# Supplementary Note: Sequential Mutation of a Minibinder against 2'-Deoxynucleoside 5'-Phosphate N-Hydrolase 1

The target is 2'-deoxynucleoside 5'-phosphate N-hydrolase 1 from Myxinidae.

Target sequence: MLLMNCSLYEKVGDMDMVAPVVYLCASIRGGRQHCASYAELARLLSTYGRLLNPHVGNMSMHGAEAIGTLQGDKRIHDRDVQWLEEADVVVAEVTQPSLGVGYEIGRAVAMNKPILCLFRPEPGLQLSAMVRGAHDRTKIIVRDYGDDNLAEILREFFKPYLENESLTL

Starting minibinder, 70 residues: MSADRKAYMQRALVSVSGNRDWRRAILRFFLRRALRSDSPDEFISVLLRLYRDNGFDADEFDAVLREARR

Co-folded model of the target and the binder:
Amino acid sequence: MLLMNCSLYEKVGDMDMVAPVVYLCASIRGGRQHCASYAELARLLSTYGRLLNPHVGNMSMHGAEAIGTLQGDKRIHDRDVQWLEEADVVVAEVTQPSLGVGYEIGRAVAMNKPILCLFRPEPGLQLSAMVRGAHDRTKIIVRDYGDDNLAEILREFFKPYLENESLTL
Amino acid sequence: MSADRKAYMQRALVSVSGNRDWRRAILRFFLRRALRSDSPDEFISVLLRLYRDNGFDADEFDAVLREARR
């Protein structure tokens, strides 16, 4: 016999409501050179909230998401815009230049979403002024990150959503 | 609602109180949860008291609540 009533699982309780809904913007057709960073971000963000699109961190991604038809592209666009609308928080990995990521950031700004943009500094790579210069203009925070500070950046950004003050990452 | 939950919500709102946009985002986050809770009116009332007790604008609260109800 079930230890818990199924109707309890179907209702949203106070304890189940504290986790933020998260959307991760990461390059797909702009290039996957940083897919290891996307995978690590997807893993870490899942510890802070419900990640809507974990597939963007899939290191073996290819096929329809990478190359598609017009009708497939419309479905991807409409799905991702709806996910942006559902999100409480948007995190964008902006190291790889990507028209898709740039578009999603713009849509999230128009939706008044909190946005964390994460740039991994590399020789010869410069973040667009349109993203870098957006820092602190509305609800956008733009941070340079590496393996040594990513966890702390995420903790700082998600702090208002943490009911307990301590994290064990 | 427990005292620990109220303390958490107050801490979250105060932590961003110096930035109106972030304060509204955190309020919207809580109001979306309140509207789906078992006791929405009680949850909303607690949030309103916290907002006013910390000196934040009640008209701002009403605006964000209207947005969250859409």

All structures here are predicted, and every effect on binding is a computed judgement of the modelled interface, not a measurement.

## Round 1: R11Y and R33E

Together, R11Y and R33E were predicted to impair binding severely, so the starting design remained the running best. In that design, R11 on helix 1 formed a salt bridge with target E165 and hydrogen-bonded to the backbone of target E163. R33 on helix 2 paired with target D88 and hydrogen-bonded to the backbone of M17 and A19. Neither new side chain was placed reliably. A likely contributor is charge: R33E sets an acid near the acidic D88.

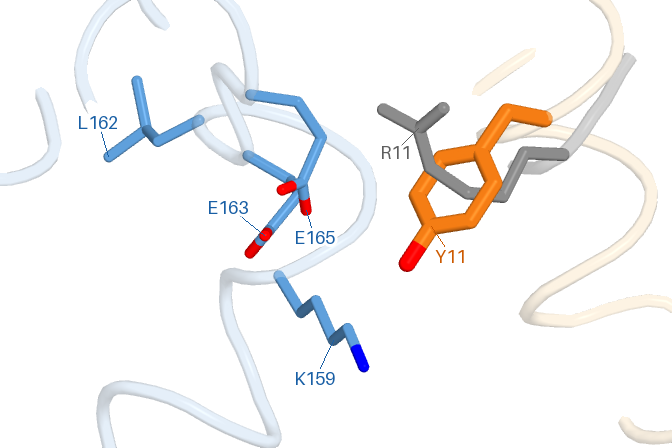
Close-up of R11Y, with the old side chain in gray, the new one in orange and target residues K159, L162, E163 and E165 in blue. These views use one predicted model apiece and draw its polar contacts as dashes; a bond that most other predictions lack is treated as absent in the text.

## Round 2: R5H and F29Y

With R5H and F29Y, the modelled interface deteriorated sharply, and neither mutation was kept. R5, on helix 1, had made a salt bridge with target E163. F29, on helix 2, had packed against target V18, A19, P20, D88 and Y161. The model gave no dependable position for H5 or Y29. Tyrosine keeps the ring but adds a polar hydroxyl, which may suit this largely apolar contact poorly.

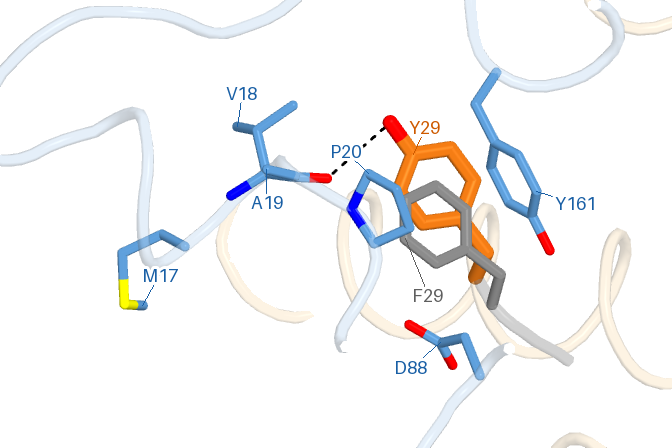
Close-up of F29Y beside target residues M17, V18, A19, P20, D88 and Y161.

## Round 3: R11F and A12F

R11F and A12F, neighbors on helix 1, were predicted to impair binding severely when combined. The running best therefore kept R11, with its salt bridge to target E165, and A12, a small residue resting on target P160. The new contacts could not be read with confidence. Phenylalanine at position 11 cannot replace arginine's charge, which may have contributed, though the pair does not show which mutation mattered more.

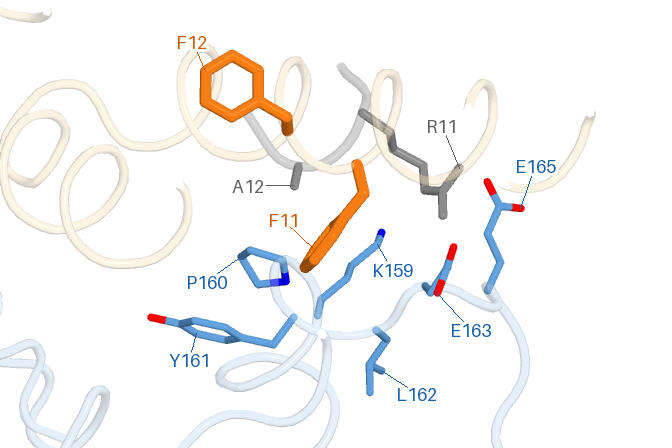
Close-up of R11F and A12F, laid onto the earlier design's pose, with target residues K159, P160, Y161, L162, E163 and E165.

## Round 4: Y8V, N19H and S37I

This trio, Y8V, N19H and S37I, was predicted to impair binding severely and was set aside. Y8 on helix 1 had packed on target Y161, L162 and E163 and hydrogen-bonded to the backbone of Y161. The two loop residues did little: N19 grazed target D136, and S37 grazed D14. None of the replacements was confidently positioned. Valine has neither tyrosine's ring nor its hydroxyl, a plausible part of the loss.

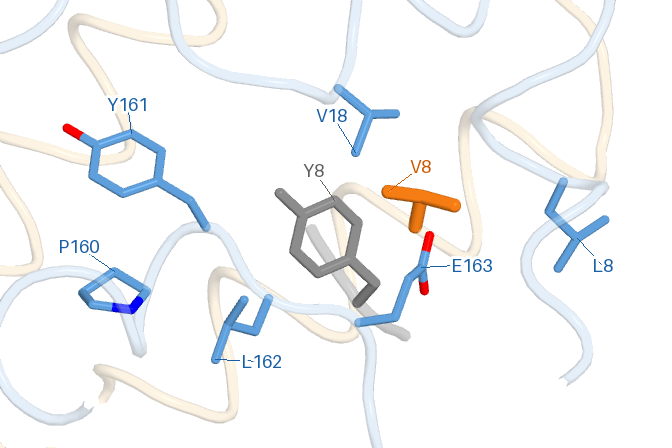
Close-up of Y8V with target residues L8, V18, P160, Y161, L162 and E163.

## Round 5: R5M, F29L and R33E

R5M, F29L and R33E together made the modelled interface deteriorate sharply, leaving the running best unchanged. The mutations removed R5's salt bridge with target E163, F29's aromatic packing around V18, P20 and Y161, and R33's pairing with D88. No trustworthy new contacts emerged. As in round 1, an acid at position 33 would be expected to repel D88, but the three effects cannot be separated.

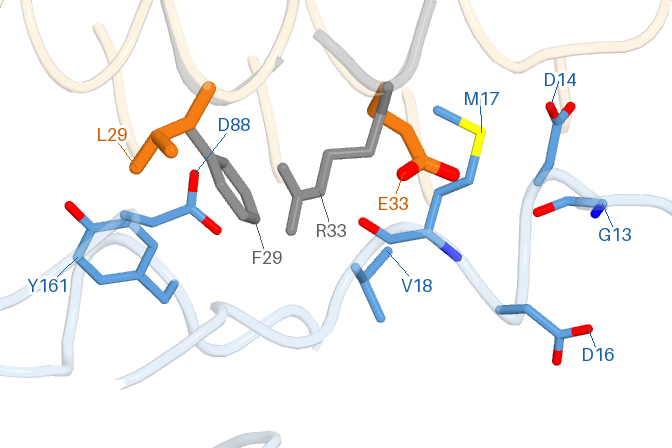
Close-up of F29L and R33E, laid onto the earlier design's pose, with target residues G13, D14, D16, M17, V18, D88 and Y161.

## Round 6: R5L, Y8R and I26M

The combination of R5L, Y8R and I26M was predicted to impair binding severely, yet here the new contacts could be read. L5 packed on target M15 and M17 instead of pairing with E163. R8 took up a salt bridge with E163 and a hydrogen bond to the backbone of V18, but lost Y8's packing on Y161 and L162. On helix 2, M26 still covered P160 and Y161, as I26 had. Elsewhere, F43 gained contact with M15, while A12 left P160 and both W22 and A25 left K139. The lost aromatic packing at position 8 may be part of the cause. None of the three was carried forward.

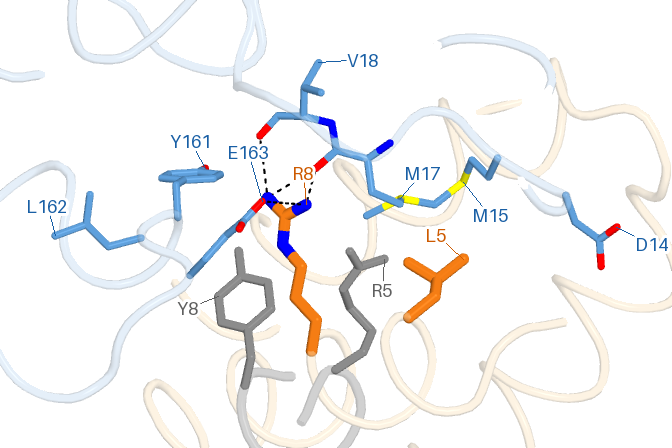
Close-up of Y8R and R5L with target residues D14, M15, M17, V18, Y161, L162 and E163.

## Round 7: Y8L and R11H

Y8L and R11H were predicted to impair binding severely, and the running best stood. Y8 had combined packing on target Y161 and L162 with a hydrogen bond to the Y161 backbone; R11 had held E165 through a salt bridge. Neither L8 nor H11 settled into a reliable position. Leucine is apolar but cannot make tyrosine's hydrogen bond, which may matter here.

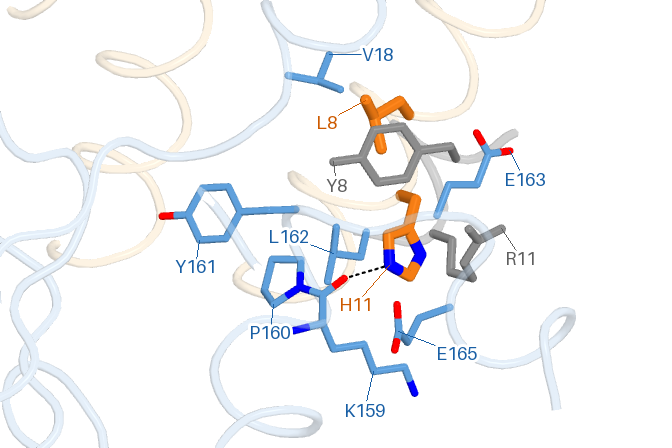
Close-up of Y8L and R11H with target residues V18, K159, P160, Y161, L162, E163 and E165.

## Round 8: R5M, W22E and F29W

With R5M, W22E and F29W, the modelled interface deteriorated sharply, and the mutations were dropped. W22, on helix 2, had spread over target P114, K139, I141 and F157; F29 had packed around P20 and Y161, and R5 had paired with E163. The altered side chains had no dependable placement. Tryptophan is larger than phenylalanine and may not fit at position 29, though W22E and R5M also removed contacts.

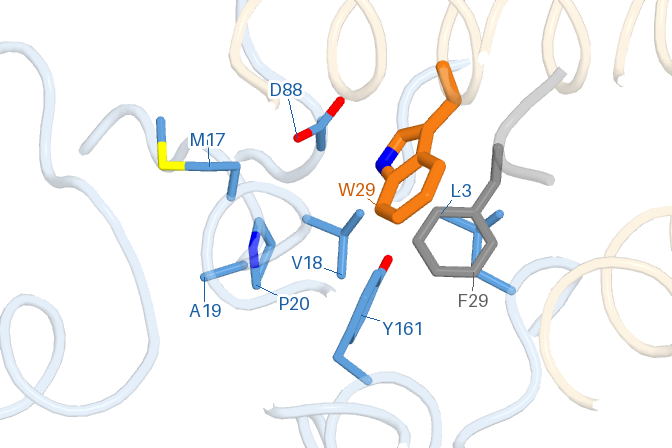
Close-up of F29W with target residues L3, M17, V18, A19, P20, D88 and Y161.

## Round 9: Y8K and F29Y

Y8K, joined with F29Y, was predicted to impair binding severely, so both original aromatics stayed in the running best. Y8 had packed on target Y161, L162 and E163, while F29 had lain against V18, A19, P20, D88 and Y161. The model did not resolve the new contacts. Lysine offers charge near E163 but no aromatic ring, a possible reason for part of the loss.

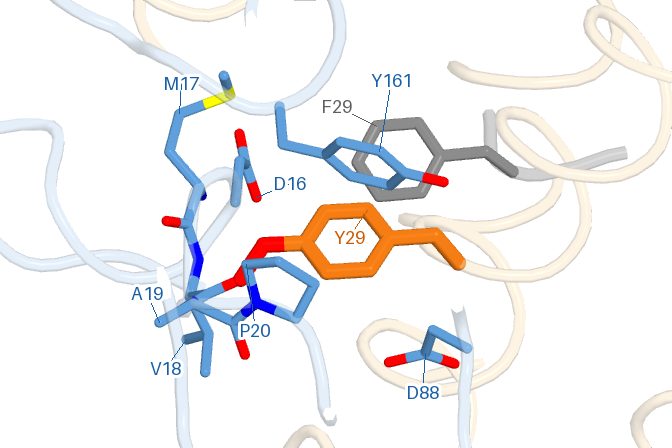
Close-up of F29Y with target residues D16, M17, V18, A19, P20, D88 and Y161.

## Round 10: R5I and A12E

R5I and A12E, both on helix 1, were predicted to impair binding severely; neither was retained. The first replaced the arginine paired with target E163, and the second put a larger, charged side chain where alanine had touched P160. Both new positions were uncertain. The apolar I5 cannot form the salt bridge, which may help explain the result.

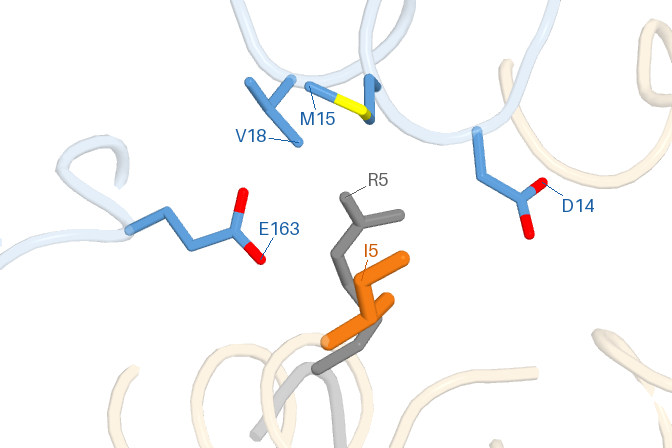
Close-up of R5I, laid onto the earlier design's pose, with target residues D14, M15, V18 and E163.

## Round 11: Y8R and F43Y

Y8R with F43Y was predicted to impair binding, a plain loss but a smaller one than in the rounds before. R8 kept the hydrogen bond to the target Y161 backbone and gained a salt bridge with E163, but no longer packed on Y161 or L162. On helix 3, F43 had only brushed D14 and M17, whereas Y43 hydrogen-bonded to D14 and packed on M15. R5 switched its salt bridge from E163 to D14, R11 lost its pairing with E165, and W22 left K139. R8 may simply have competed with R5 for E163. The running best was unchanged.

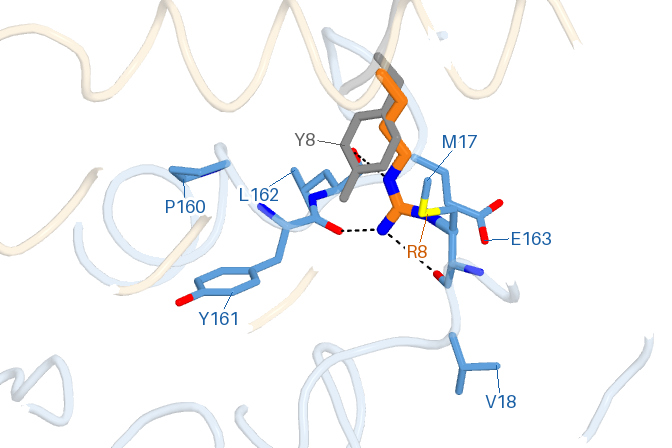
Close-up of Y8R with target residues M17, V18, P160, Y161, L162 and E163.

## Round 12: A12S, R32K and A34M

A12S, R32K and A34M together were predicted to improve binding, and all three entered the running best. S12 kept the contact with target P160 and added a hydrogen bond to its backbone. On helix 2, K32 retained the salt bridge with D88 but gave up R32's hydrogen bond to the E86 backbone, along with its closeness to the like-charged K113. M34 packed on M15, where A34 had made no steady contact, and F43 also reached M15. The added apolar contact from methionine may have helped, but the trio was not separated.

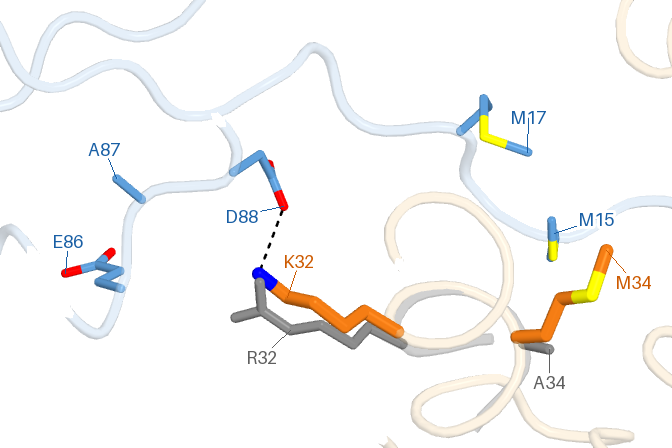
Close-up of R32K and A34M with target residues M15, M17, E86, A87 and D88.

## Round 13: R5Q, F29A and F43T

On this new background, R5Q, F29A and F43T made the modelled interface deteriorate sharply and were rejected. R5 now also hydrogen-bonded to the target M15 backbone, besides pairing with E163. F29 packed on P20, D88 and Y161, and F43 on D14 and M15. The three smaller or uncharged replacements had no reliable placement. Alanine is far too small to fill phenylalanine's space, a likely contributor.

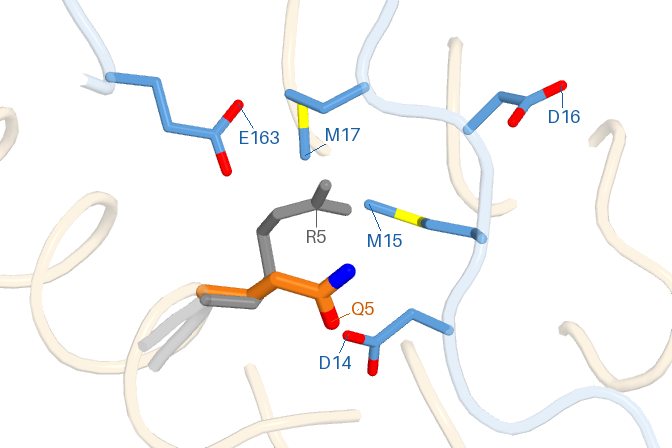
Close-up of R5Q, laid onto the earlier design's pose, with target residues D14, M15, D16, M17 and E163.

## Round 14: K32R and F43Q

K32R, a return to the starting residue, and F43Q were together predicted to impair binding, a plain setback. R32 regained the hydrogen bond to the target E86 backbone and kept the D88 salt bridge, but again sat close to K113. Q43 lost F43's contacts with D14 and M15, and F30 left M17. The polar glutamine may have cost apolar contact, though K32R could also have contributed. K32 and F43 stayed.

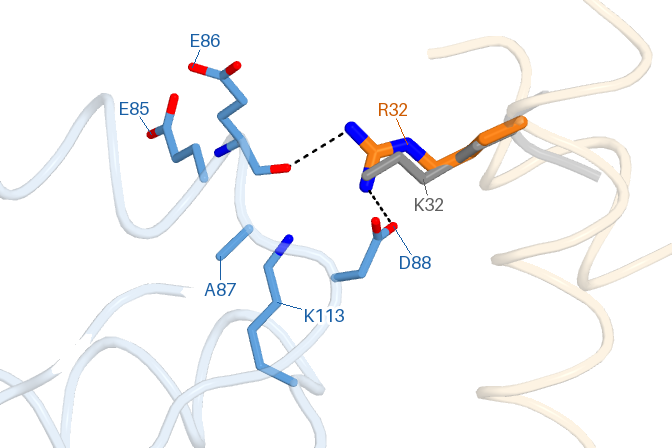
Close-up of K32R with target residues E85, E86, A87, D88 and K113.

## Round 15: Y8F, S15N and W22D

Y8F, S15N and W22D were predicted to impair binding severely, and the running best held. Y8 had packed on target M17, Y161, L162 and E163 and hydrogen-bonded to the Y161 backbone; S15 had only skimmed P160; W22 had covered P114, K139, I141 and F157. The replacements could not be placed confidently. Aspartate is much shorter than tryptophan and probably covers far less of that surface.

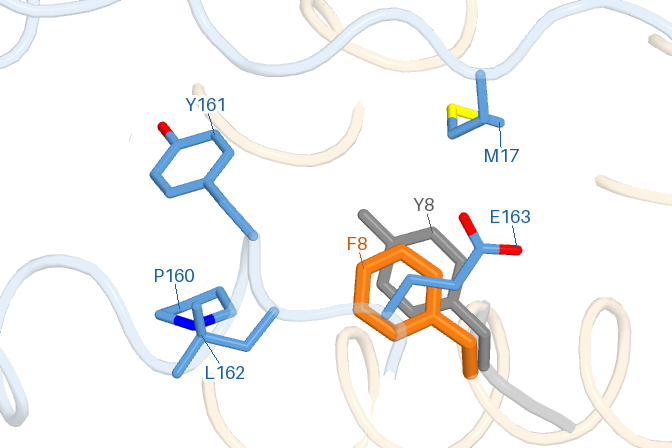
Close-up of Y8F, laid onto the earlier design's pose, with target residues M17, P160, Y161, L162 and E163.

## Round 16: R5K and F29I

R5K and F29I were predicted to impair binding severely, and neither was adopted. Lysine preserves the positive charge that R5 directed at target E163, while isoleucine replaces the ring F29 packed on P20, D88 and Y161. Neither contact pattern could be read afterward. The missing ring may be important, but the pairing leaves R5K's own effect open.

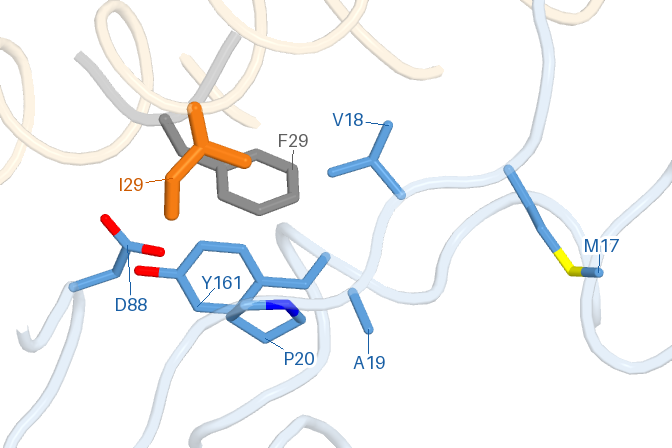
Close-up of F29I with target residues M17, V18, A19, P20, D88 and Y161.

## Round 17: D21F and W22R

D21F and W22R, adjacent on helix 2, were predicted to improve binding, and both joined the running best. D21 had touched only target K139; F21 packed across N112, K113, P114, T138 and K139. R22 gave up W22's contacts with P114, K139 and I141, but stayed on F157 and gained a hydrogen bond to its backbone. The larger F21 may have taken over much of the surface W22 left.

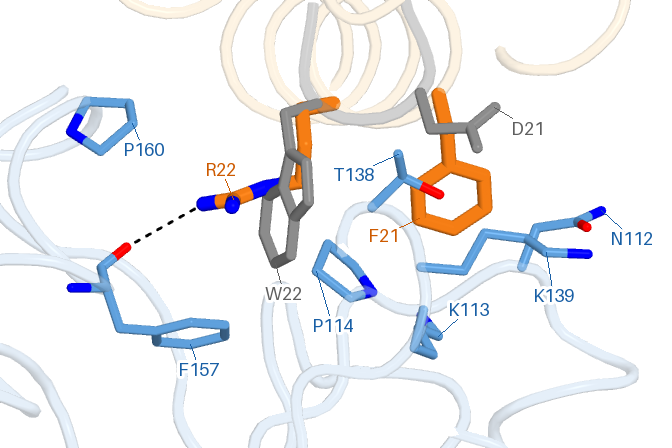
Close-up of W22R and D21F with target residues N112, K113, P114, T138, K139, F157 and P160.

## Round 18: R20E and I26V

R20E and I26V, on helix 2, were predicted to improve binding, and the running best took up both. Position 20 had no steady target contact before or after. V26 packed on target P160 and Y161, just as I26 had. The listed contacts therefore do not explain the gain.

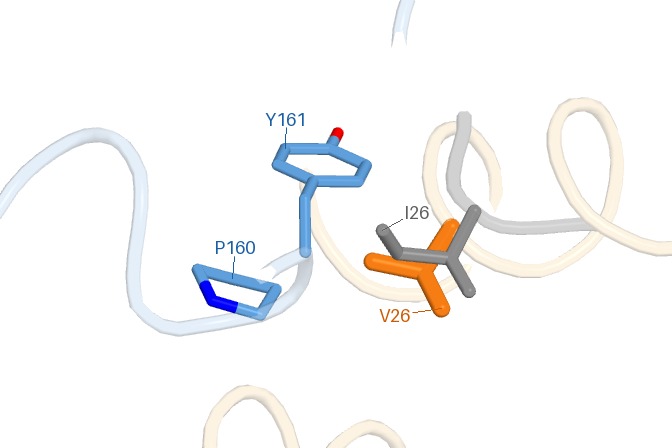
Close-up of I26V with target residues P160 and Y161.

## Overall best design

The round 18 design was the best overall, with far stronger predicted binding than the starting design.

Final minibinder: MSADRKAYMQRSLVSVSGNEFRRRAVLRFFLKRMLRSDSPDEFISVLLRLYRDNGFDADEFDAVLREARR

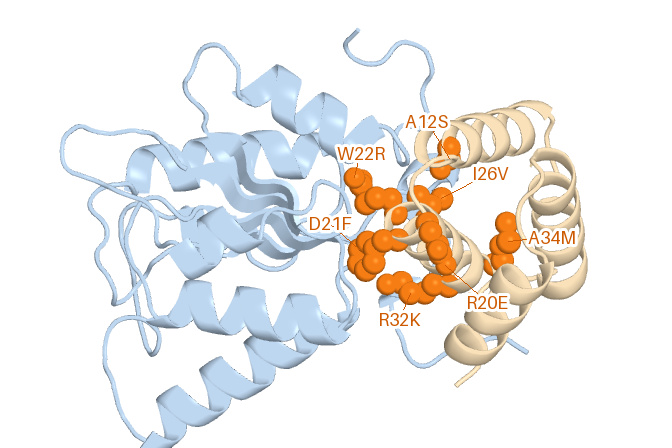
The whole final complex, with the target in pale blue, the binder in pale orange and the side chains that differ from the start as orange spheres.

## What this target wants from a binder

The predictions favor a helix 1 that presents arginine at positions 5 and 11 to the target's acidic D14, E163 and E165, with tyrosine at position 8 against Y161 and L162. Every replacement tried at these three positions accompanied a loss, though always alongside other mutations. Position 12 appears to suit a small residue: serine was in an improving set, while phenylalanine and glutamate were in failing ones.

On helix 2, phenylalanine is favored at position 29, where larger, smaller and more polar substitutes all accompanied severe losses. Basic residues at 32 and 33 face D88; lysine looks preferable at 32, and glutamate at 33 is best avoided. Phenylalanine at 21 with arginine at 22 suits the surface around P114, K139 and F157, whereas acids at 22 appeared only in failing sets. Position 26 calls for an apolar side chain over P160 and Y161, with valine favored, if tentatively. Methionine at 34 and phenylalanine at 43 offer apolar contact near M15, but neither was tested alone.